# Designing an antibody Fv against a Lachnospiraceae DUF4854 domain-containing protein

Target sequence: MEDFVNSDIMQQQLETQLASLEGSGIALNLTAEDNKLIYNFTIEDADLSAALAADPSTLESSLQSQASTFESVASSLKAAVEVENPVVVVRYLDNTGAEIVAQEFAG

Starting Fv (heavy chain H: and light chain L:, each numbered sequentially): VH: EVQLVESGGGLVQPGGSLRLSCAASGFTIGDYYMHWVRQAPGKGLEWVARIKVSDGSTRYADSVKGRFTISADTSKNTAYLQMNSLRAEDTAVYYCARGLRRSGVLYGDLEYWGQGTLVTVSS VL: DIQMTQSPSSLSASVGDRVTITCRASQDLGPGLDLGLAWYQQKPGKAPKLLIYWLTFLQSGVPSRFSGSGSGTDFTLTISSLQPEDFATYYCQQPNNGRLTFGQGTKVEIK

A model of the two together, with the target as the first chain:
Amino acid sequence: MEDFVNSDIMQQQLETQLASLEGSGIALNLTAEDNKLIYNFTIEDADLSAALAADPSTLESSLQSQASTFESVASSLKAAVEVENPVVVVRYLDNTGAEIVAQEFAG
Amino acid sequence: EVQLVESGGGLVQPGGSLRLSCAASGFTIGDYYMHWVRQAPGKGLEWVARIKVSDGSTRYADSVKGRFTISADTSKNTAYLQMNSLRAEDTAVYYCARGLRRSGVLYGDLEYWGQGTLVTVSS
Amino acid sequence: DIQMTQSPSSLSASVGDRVTITCRASQDLGPGLDLGLAWYQQKPGKAPKLLIYWLTFLQSGVPSRFSGSGSGTDFTLTISSLQPEDFATYYCQQPNNGRLTFGQGTKVEIK
Repeated sequence: MEDFVNSDIMQQQLETQLASLEGSGIALNLTAEDNKLIYNFTIEDADLSAALAADPSTLESSLQSQASTFESVASSLKAAVEVENPVVVVRYLDNTGAEIVAQEFAG
Repeated sequence: EVQLVESGGGLVQPGGSLRLSCAASGFTIGDYYMHWVRQAPGKGLEWVARIKVSDGSTRYADSVKGRFTISADTSKNTAYLQMNSLRAEDTAVYYCARGLRRSGVLYGDLEYWGQGTLVTVSS
Repeated sequence: DIQMTQSPSSLSASVGDRVTITCRASQDLGPGLDLGLAWYQQKPGKAPKLLIYWLTFLQSGVPSRFSGSGSGTDFTLTISSLQPEDFATYYCQQPNNGRLTFGQGTKVEIK
């Protein structure tokens, strides 16, 4: 999974996503762990981070609305990586890097 | 108390120029995104431009790009909109607005607004 | 760029009614960007006032009868029990690609 995350194709897709997020208050970083491709969305504002940690329902709804998108990414990973049963994990992190919510998506 | 006071509006002929000022008080503009939003008579809101005051980076609406320049002077705590090559469709009330408190994170969510200054572009 | 389309353009309602205003993006905003939508109230002759930021968070001093929701392309402002002071035009606003886009507005008239 790490080699796929660091591939030219994935880094180009990441650049496009980062450009669209510029100045939105959300940063994106991709990581890999075993069979997981991990989207790390960091909420950079401390006040919003505290509010969302106290009530994460908005972030949970956002994850659910994007389920088909991330399930499609997970399905595509089966052809792109050698690991068994690849999955996508999407995390929202607070401004210190602590996890607020996370959800796993399978193809 | 946060206040934004726009000035410099008026009547100008097509092809003319104006400079709008937004004097800020109750906060330091250097920590924020500052914006200009306009509203033509009887029309909706149109975002015009913004500046991240800390690093000077700017963005413009396509309708004004190349003709308008947003700037800021932290020593005067004032943002500006230089408007060149004015057209009849630029006729509007121009509002100055401030984004949420932390300029390095959020550029939207226009928390404070001035009362606006009218620009009329007419022959 | 993203276009934001509000519906309805105008409505007339009685005090106490539940009012719903929708805002639709021309394309899916994607993860992260769908969180940045704001709602503004503007009364005649006044500057706009921020009501809701980040979909659901009420700005300080905004009554709890206002609420926001939505995801993807479809977003909603709800006024649970319309009051006489809620006569205004309402705008959604979305940050995108370092720029801001407003919806065209929804005028709410009270009988």

Every structure and binding outcome here is a prediction, with no laboratory measurement behind it.

## CDR-L2 and CDR-L1

Problem: L:F57 in CDR-L2 packs against the target's helical A51 and L52. How does L:F57->A alter the interaction?

Solution: The predicted interaction is diminished, so the starting design remains the baseline. No reliable pose emerges, but alanine is probably too small to cover this hydrophobic patch.

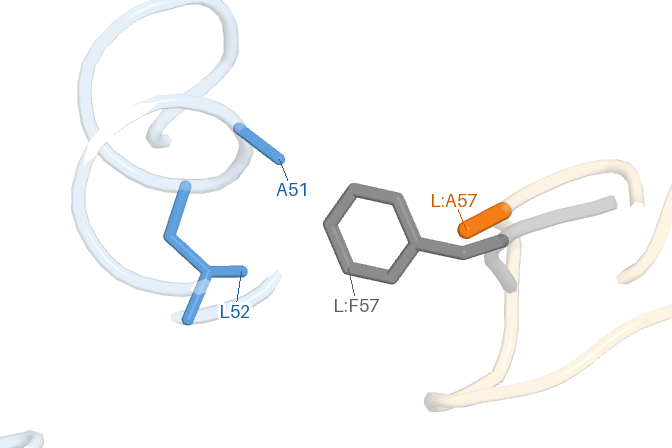
L:F57->A beside target A51 and L52, with the old side chain gray, the new one orange and target residues blue. Only one of the repeated predictions is pictured each time, with dashes for its possible hydrogen bonds; only those that persist from model to model count as bonds in the text.

Problem: L:G32 in CDR-L1 grazes target L21, I26 and Y92. Does L:G32->R disrupt association?

Solution: Yes, predicted association suffers, and the baseline stays. The candidate's placement is uncertain; a long, charged side chain may fit poorly among these largely nonpolar residues.

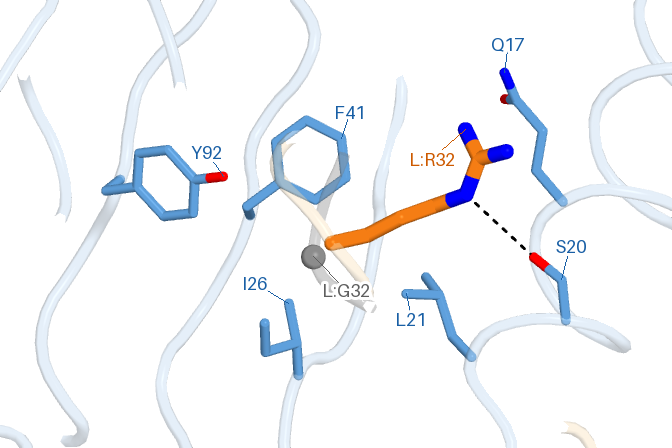
L:G32->R near target L21, I26, F41 and Y92.

## CDR-H3 and CDR-L1

Problem: H:V105 in CDR-H3 packs against target G25 and E44 and shares a backbone hydrogen bond with G25. Any binding penalty from H:V105->Y?

Solution: None is predicted, and no bonus either, so the baseline stands. Tyrosine keeps the E44 packing and the backbone bond, which needs no particular side chain.

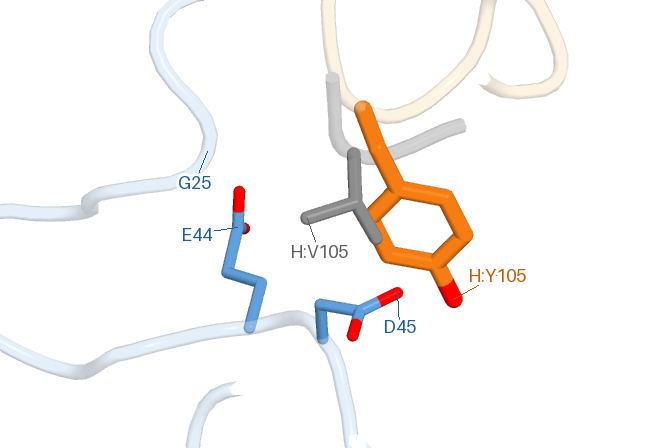
H:V105->Y beside target G25, E44 and D45.

Problem: H:V105 lies against target G25 and E44, while L:G30 in CDR-L1 brushes Q66. Should H:V105->I with L:G30->R be a priority?

Solution: Not particularly: predicted binding is about the same, and neither is kept. Isoleucine retains the G25 bond and packs against target D45, while arginine reaches S20. That surviving backbone bond may explain why H:105 is tolerant.

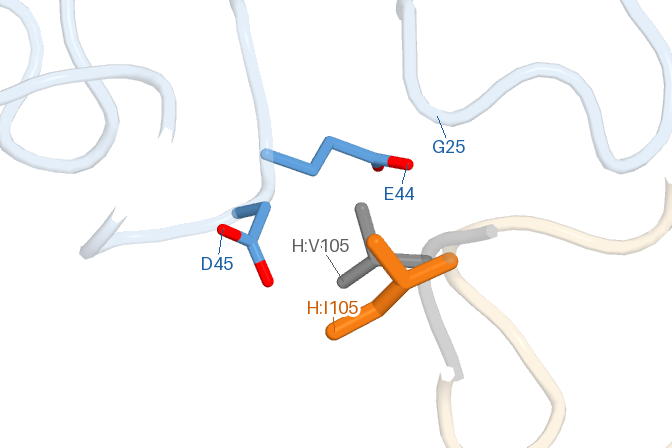
H:V105->I beside target G25, E44 and D45.

## The helix around target S20

Problem: L:L33 in CDR-L1 packs against target S20 and L21, and L:N97 in CDR-L3 skims A19 and S20. With L:L33->S and L:N97->F, would the complex be more or less stable?

Solution: Much more stable in the prediction, and this candidate becomes the baseline. Serine hydrogen-bonds to the backbone and side chain of target S20, phenylalanine packs against A19 and S20, and the L:L29 backbone also bonds to S20. Polar anchoring and nonpolar cover may complement each other, though this comparison cannot apportion the credit.

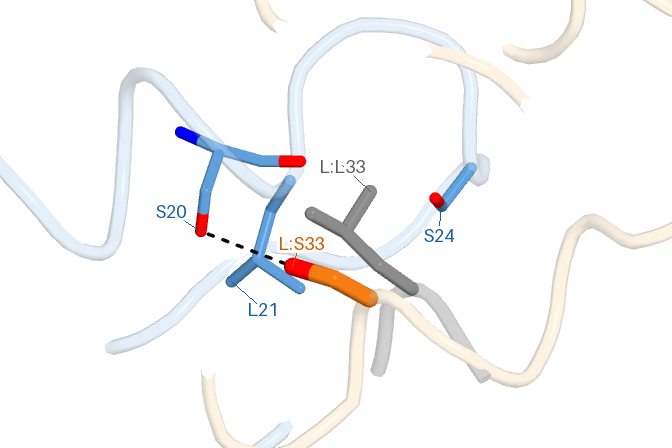
L:L33->S beside target S20, L21 and S24.

Problem: L:F97 now rests on target A19 and S20. State how L:F97->L alters the interaction.

Solution: The computed interaction weakens, so phenylalanine stays. Leucine packs only against A19, and L:P31 loses its packing with target F41. Hydrophobicity alone seems insufficient without the ring's breadth.

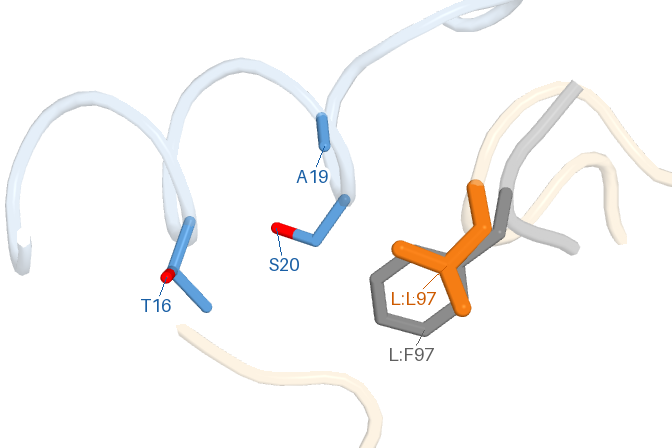
L:F97->L near target T16, A19 and S20.

Problem: Does L:F97->S, replacing the ring that covers target A19 and S20, disrupt association?

Solution: Yes, according to the model, and the baseline holds. Serine makes a backbone bond with S20, but the packing and the L:L29 bond to S20 disappear. The new bond apparently cannot make up for them.

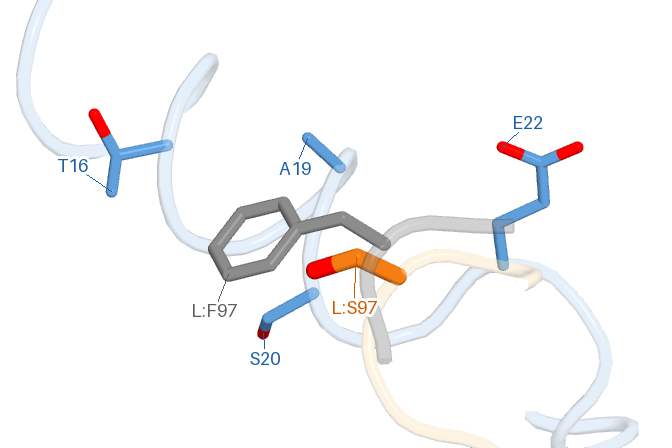
L:F97->S near target T16, A19, S20 and E22.

## The light-chain loops

Problem: In this baseline, L:F57 covers target L48, A51 and L52. Any binding penalty from L:F57->T?

Solution: Yes, a large predicted penalty, so it is dropped. Threonine makes no lasting contact with the target. Together with the alanine result, this suggests the patch needs a large nonpolar partner.

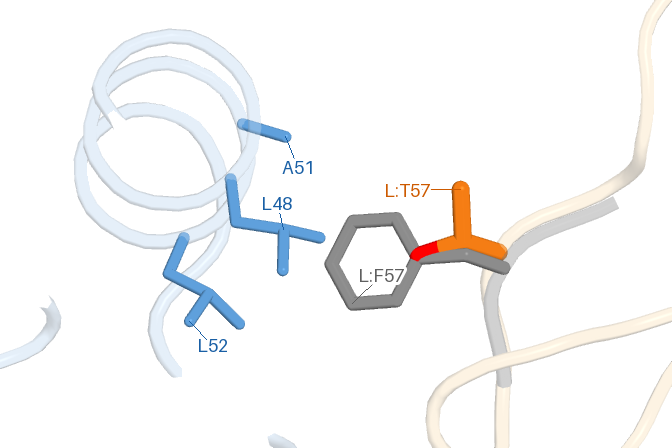
L:F57->T near target L48, A51 and L52.

Problem: L:F97 packs against target A19 and S20. Should L:F97->N, with L:S33 left in place, be a priority?

Solution: No, predicted binding falls, and the baseline is retained. Asparagine hydrogen-bonds to the backbones of target A19 and S20, and L:G98 gains a backbone bond with E22. Since these fail to compensate, the ring's packing probably matters in this setting.

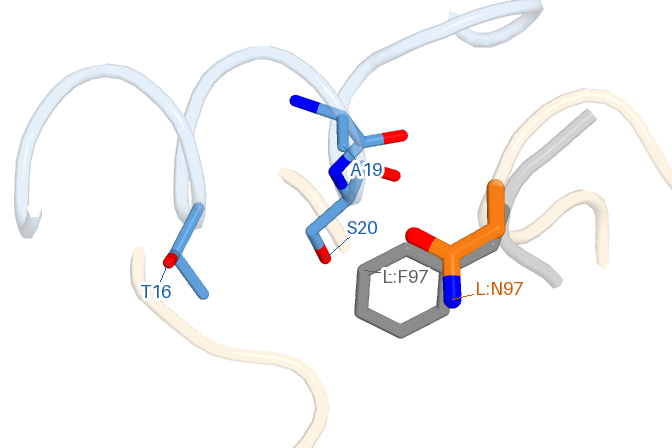
L:F97->N near target T16, A19 and S20.

Problem: L:G32 lightly touches target L21, S24, I26 and Y92. Would L:G32->I make the complex more or less stable?

Solution: Far less stable, as modelled, so glycine stays. No dependable pose results. Isoleucine is nonpolar like much of this site, so bulk is a likelier problem than polarity.

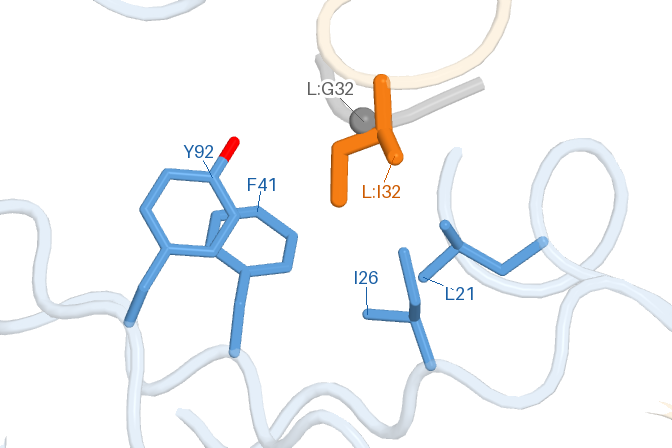
L:G32->I near target L21, I26, F41 and Y92.

Problem: State how L:G32->F alters the interaction at that same lightly touched spot by target L21, S24, I26 and Y92.

Solution: The predicted interaction is greatly diminished, again without a trustworthy pose, and the baseline stays. Charged, branched and aromatic replacements all lose, suggesting that space is tight or the loop needs glycine's backbone freedom.

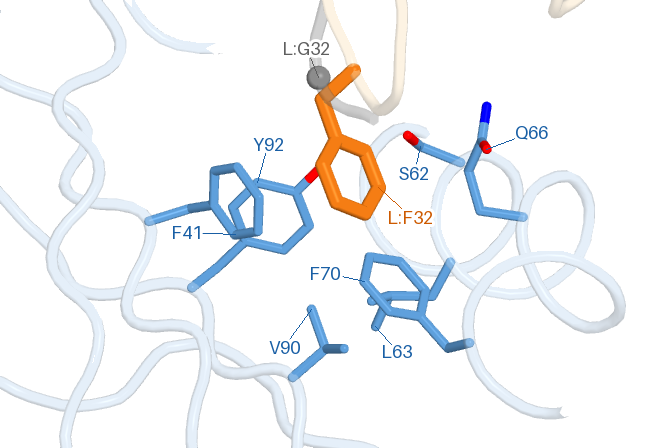
L:G32->F near target F41, Q66, F70 and Y92.

## The target's E22–G25 loop and nearby helices

Problem: L:P95 in CDR-L3 packs against target G23. Does L:P95->L disrupt association?

Solution: No, association is predicted to improve, giving a new baseline. Leucine still packs against G23. Elsewhere, H:Y107 bonds to target E22, L:L35 packs against S62 and L:F97 reaches T16. Hydrogen bonds from the L:L29 backbone to S20, L:S33 to the S20 side chain and L:T56 to T58 are lost. Removing proline may let the loops settle differently, but the contacts give no clear cause.

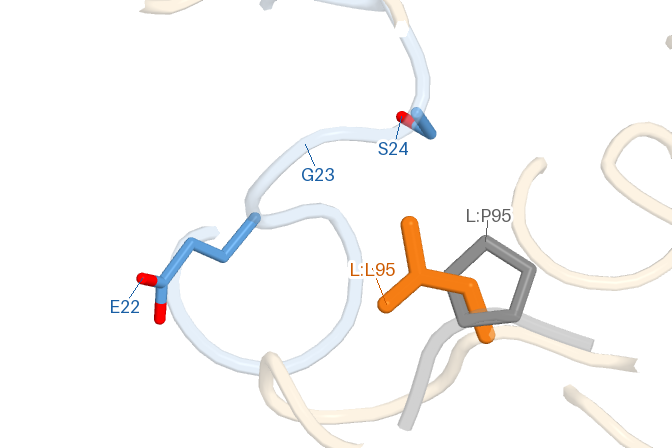
L:P95->L beside target E22, G23 and S24.

Problem: L:D28 in CDR-L1 hydrogen-bonds to target Q66, and L:N96 in CDR-L3 grazes S20. Any binding penalty from L:D28->S with L:N96->T?

Solution: Neither penalty nor bonus is expected, so the pair is set aside. Serine only brushes Q66, but the L:G30 backbone now bonds to it. Threonine packs against S20, while L:F97 loses target T16. These exchanges may cancel.

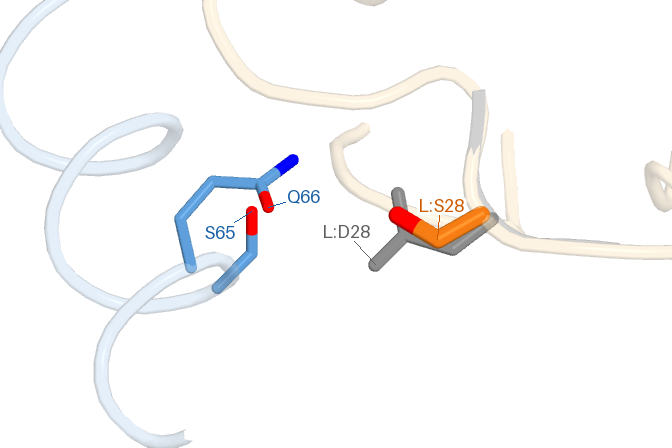
L:D28->S near target S65 and Q66.

Problem: L:T56 in CDR-L2 now makes only glancing contact with target T58. Should L:T56->I be a priority?

Solution: There is no particular reason: computed binding hardly changes, and threonine stays. Isoleucine is just as peripheral, which probably explains the tie, although the L:G32 backbone gains a bond to target Y92.

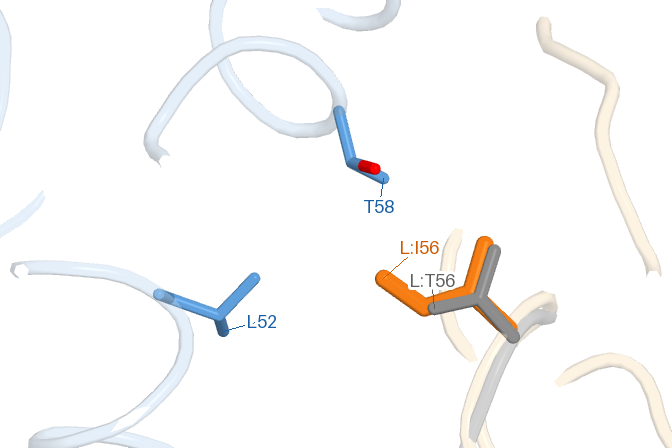
L:T56->I near target L52 and T58.

Problem: H:G108 in CDR-H3 just brushes target G23. Would H:G108->L make the complex more or less stable?

Solution: More stable in the model, and it joins the baseline. Leucine packs against G23 and shares a backbone bond with it, plausibly because a target glycine allows close approach. H:Y33 gains a hydrogen bond to target E22, and H:S103 bonds to D45 and D47. Meanwhile, H:R101 loses its salt bridge with D45, and H:Y107 its bond and packing with E22.

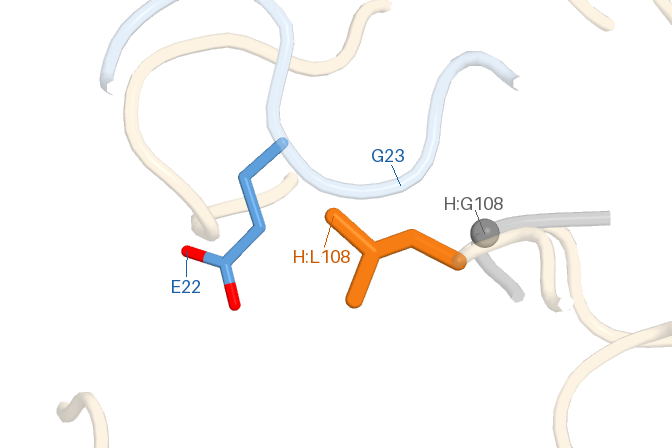
H:G108->L beside target E22 and G23.

Problem: L:S33 bonds to the backbone of target S20. L:F97 does too, while packing against T16, A19 and S20. How does L:S33->L with L:F97->N, restoring both starting residues, alter the interaction?

Solution: The predicted interaction is roughly unaltered, so the baseline stays. Leucine packs against S20 and L21 again, and asparagine keeps the S20 backbone bond. The contacts do not explain why undoing a large gain costs so little; L:L95 and H:L108 may have reduced reliance on this pair.

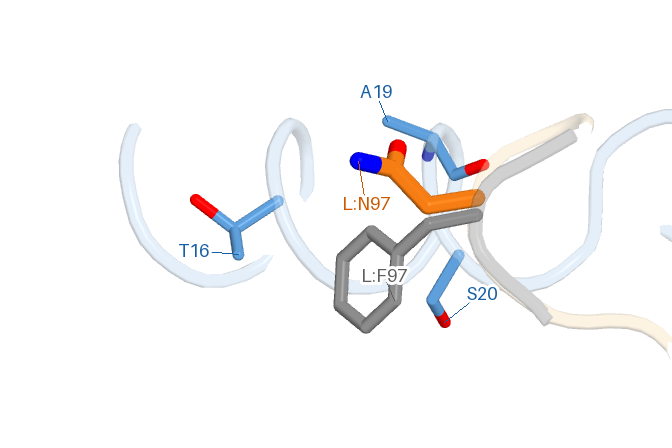
L:F97->N near target T16, A19 and S20.

## The whole interface

The best design carries L:L33->S, L:N97->F, L:P95->L and H:G108->L. Its interface is confidently modelled, and its predicted binding far exceeds that of the start.

Final sequence: VH: EVQLVESGGGLVQPGGSLRLSCAASGFTIGDYYMHWVRQAPGKGLEWVARIKVSDGSTRYADSVKGRFTISADTSKNTAYLQMNSLRAEDTAVYYCARGLRRSGVLYLDLEYWGQGTLVTVSS VL: DIQMTQSPSSLSASVGDRVTITCRASQDLGPGSDLGLAWYQQKPGKAPKLLIYWLTFLQSGVPSRFSGSGSGTDFTLTISSLQPEDFATYYCQQLNFGRLTFGQGTKVEIK

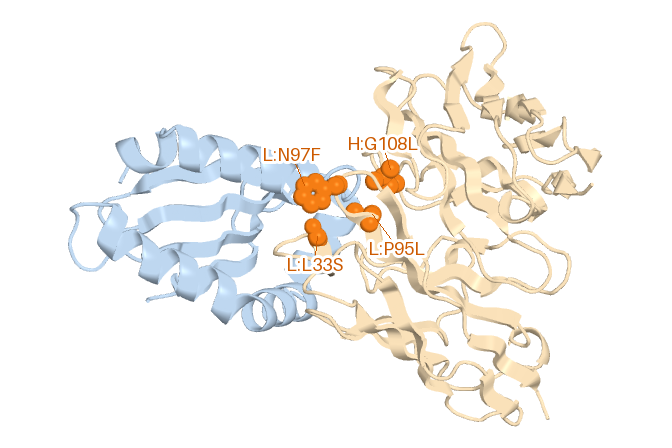
The final complex, with the target pale blue, the binder pale orange and side chains that differ from the start as orange spheres.

The predictions favor a large nonpolar side chain, here L:F57, over target L48, A51 and L52. They also favor leucines at L:95 and H:108, against target S24 and G23. At the S20 helix, a small hydrogen-bonding L:S33 works with an aromatic L:F97, though the pair matters less once those leucines are present. H:105 and L:56 tolerate the replacements tried.

Other modelled contacts were never varied. L:L35 and L:W54 cover the hydrophobic surface around target I26 and L59, L:P31 meets F70, and H:R50 and H:R59 form salt bridges with E22.

What the predictions disfavor is bulk in place of L:G32, a small residue at L:57, and giving up the L:F97 ring on its own, even in exchange for new hydrogen bonds.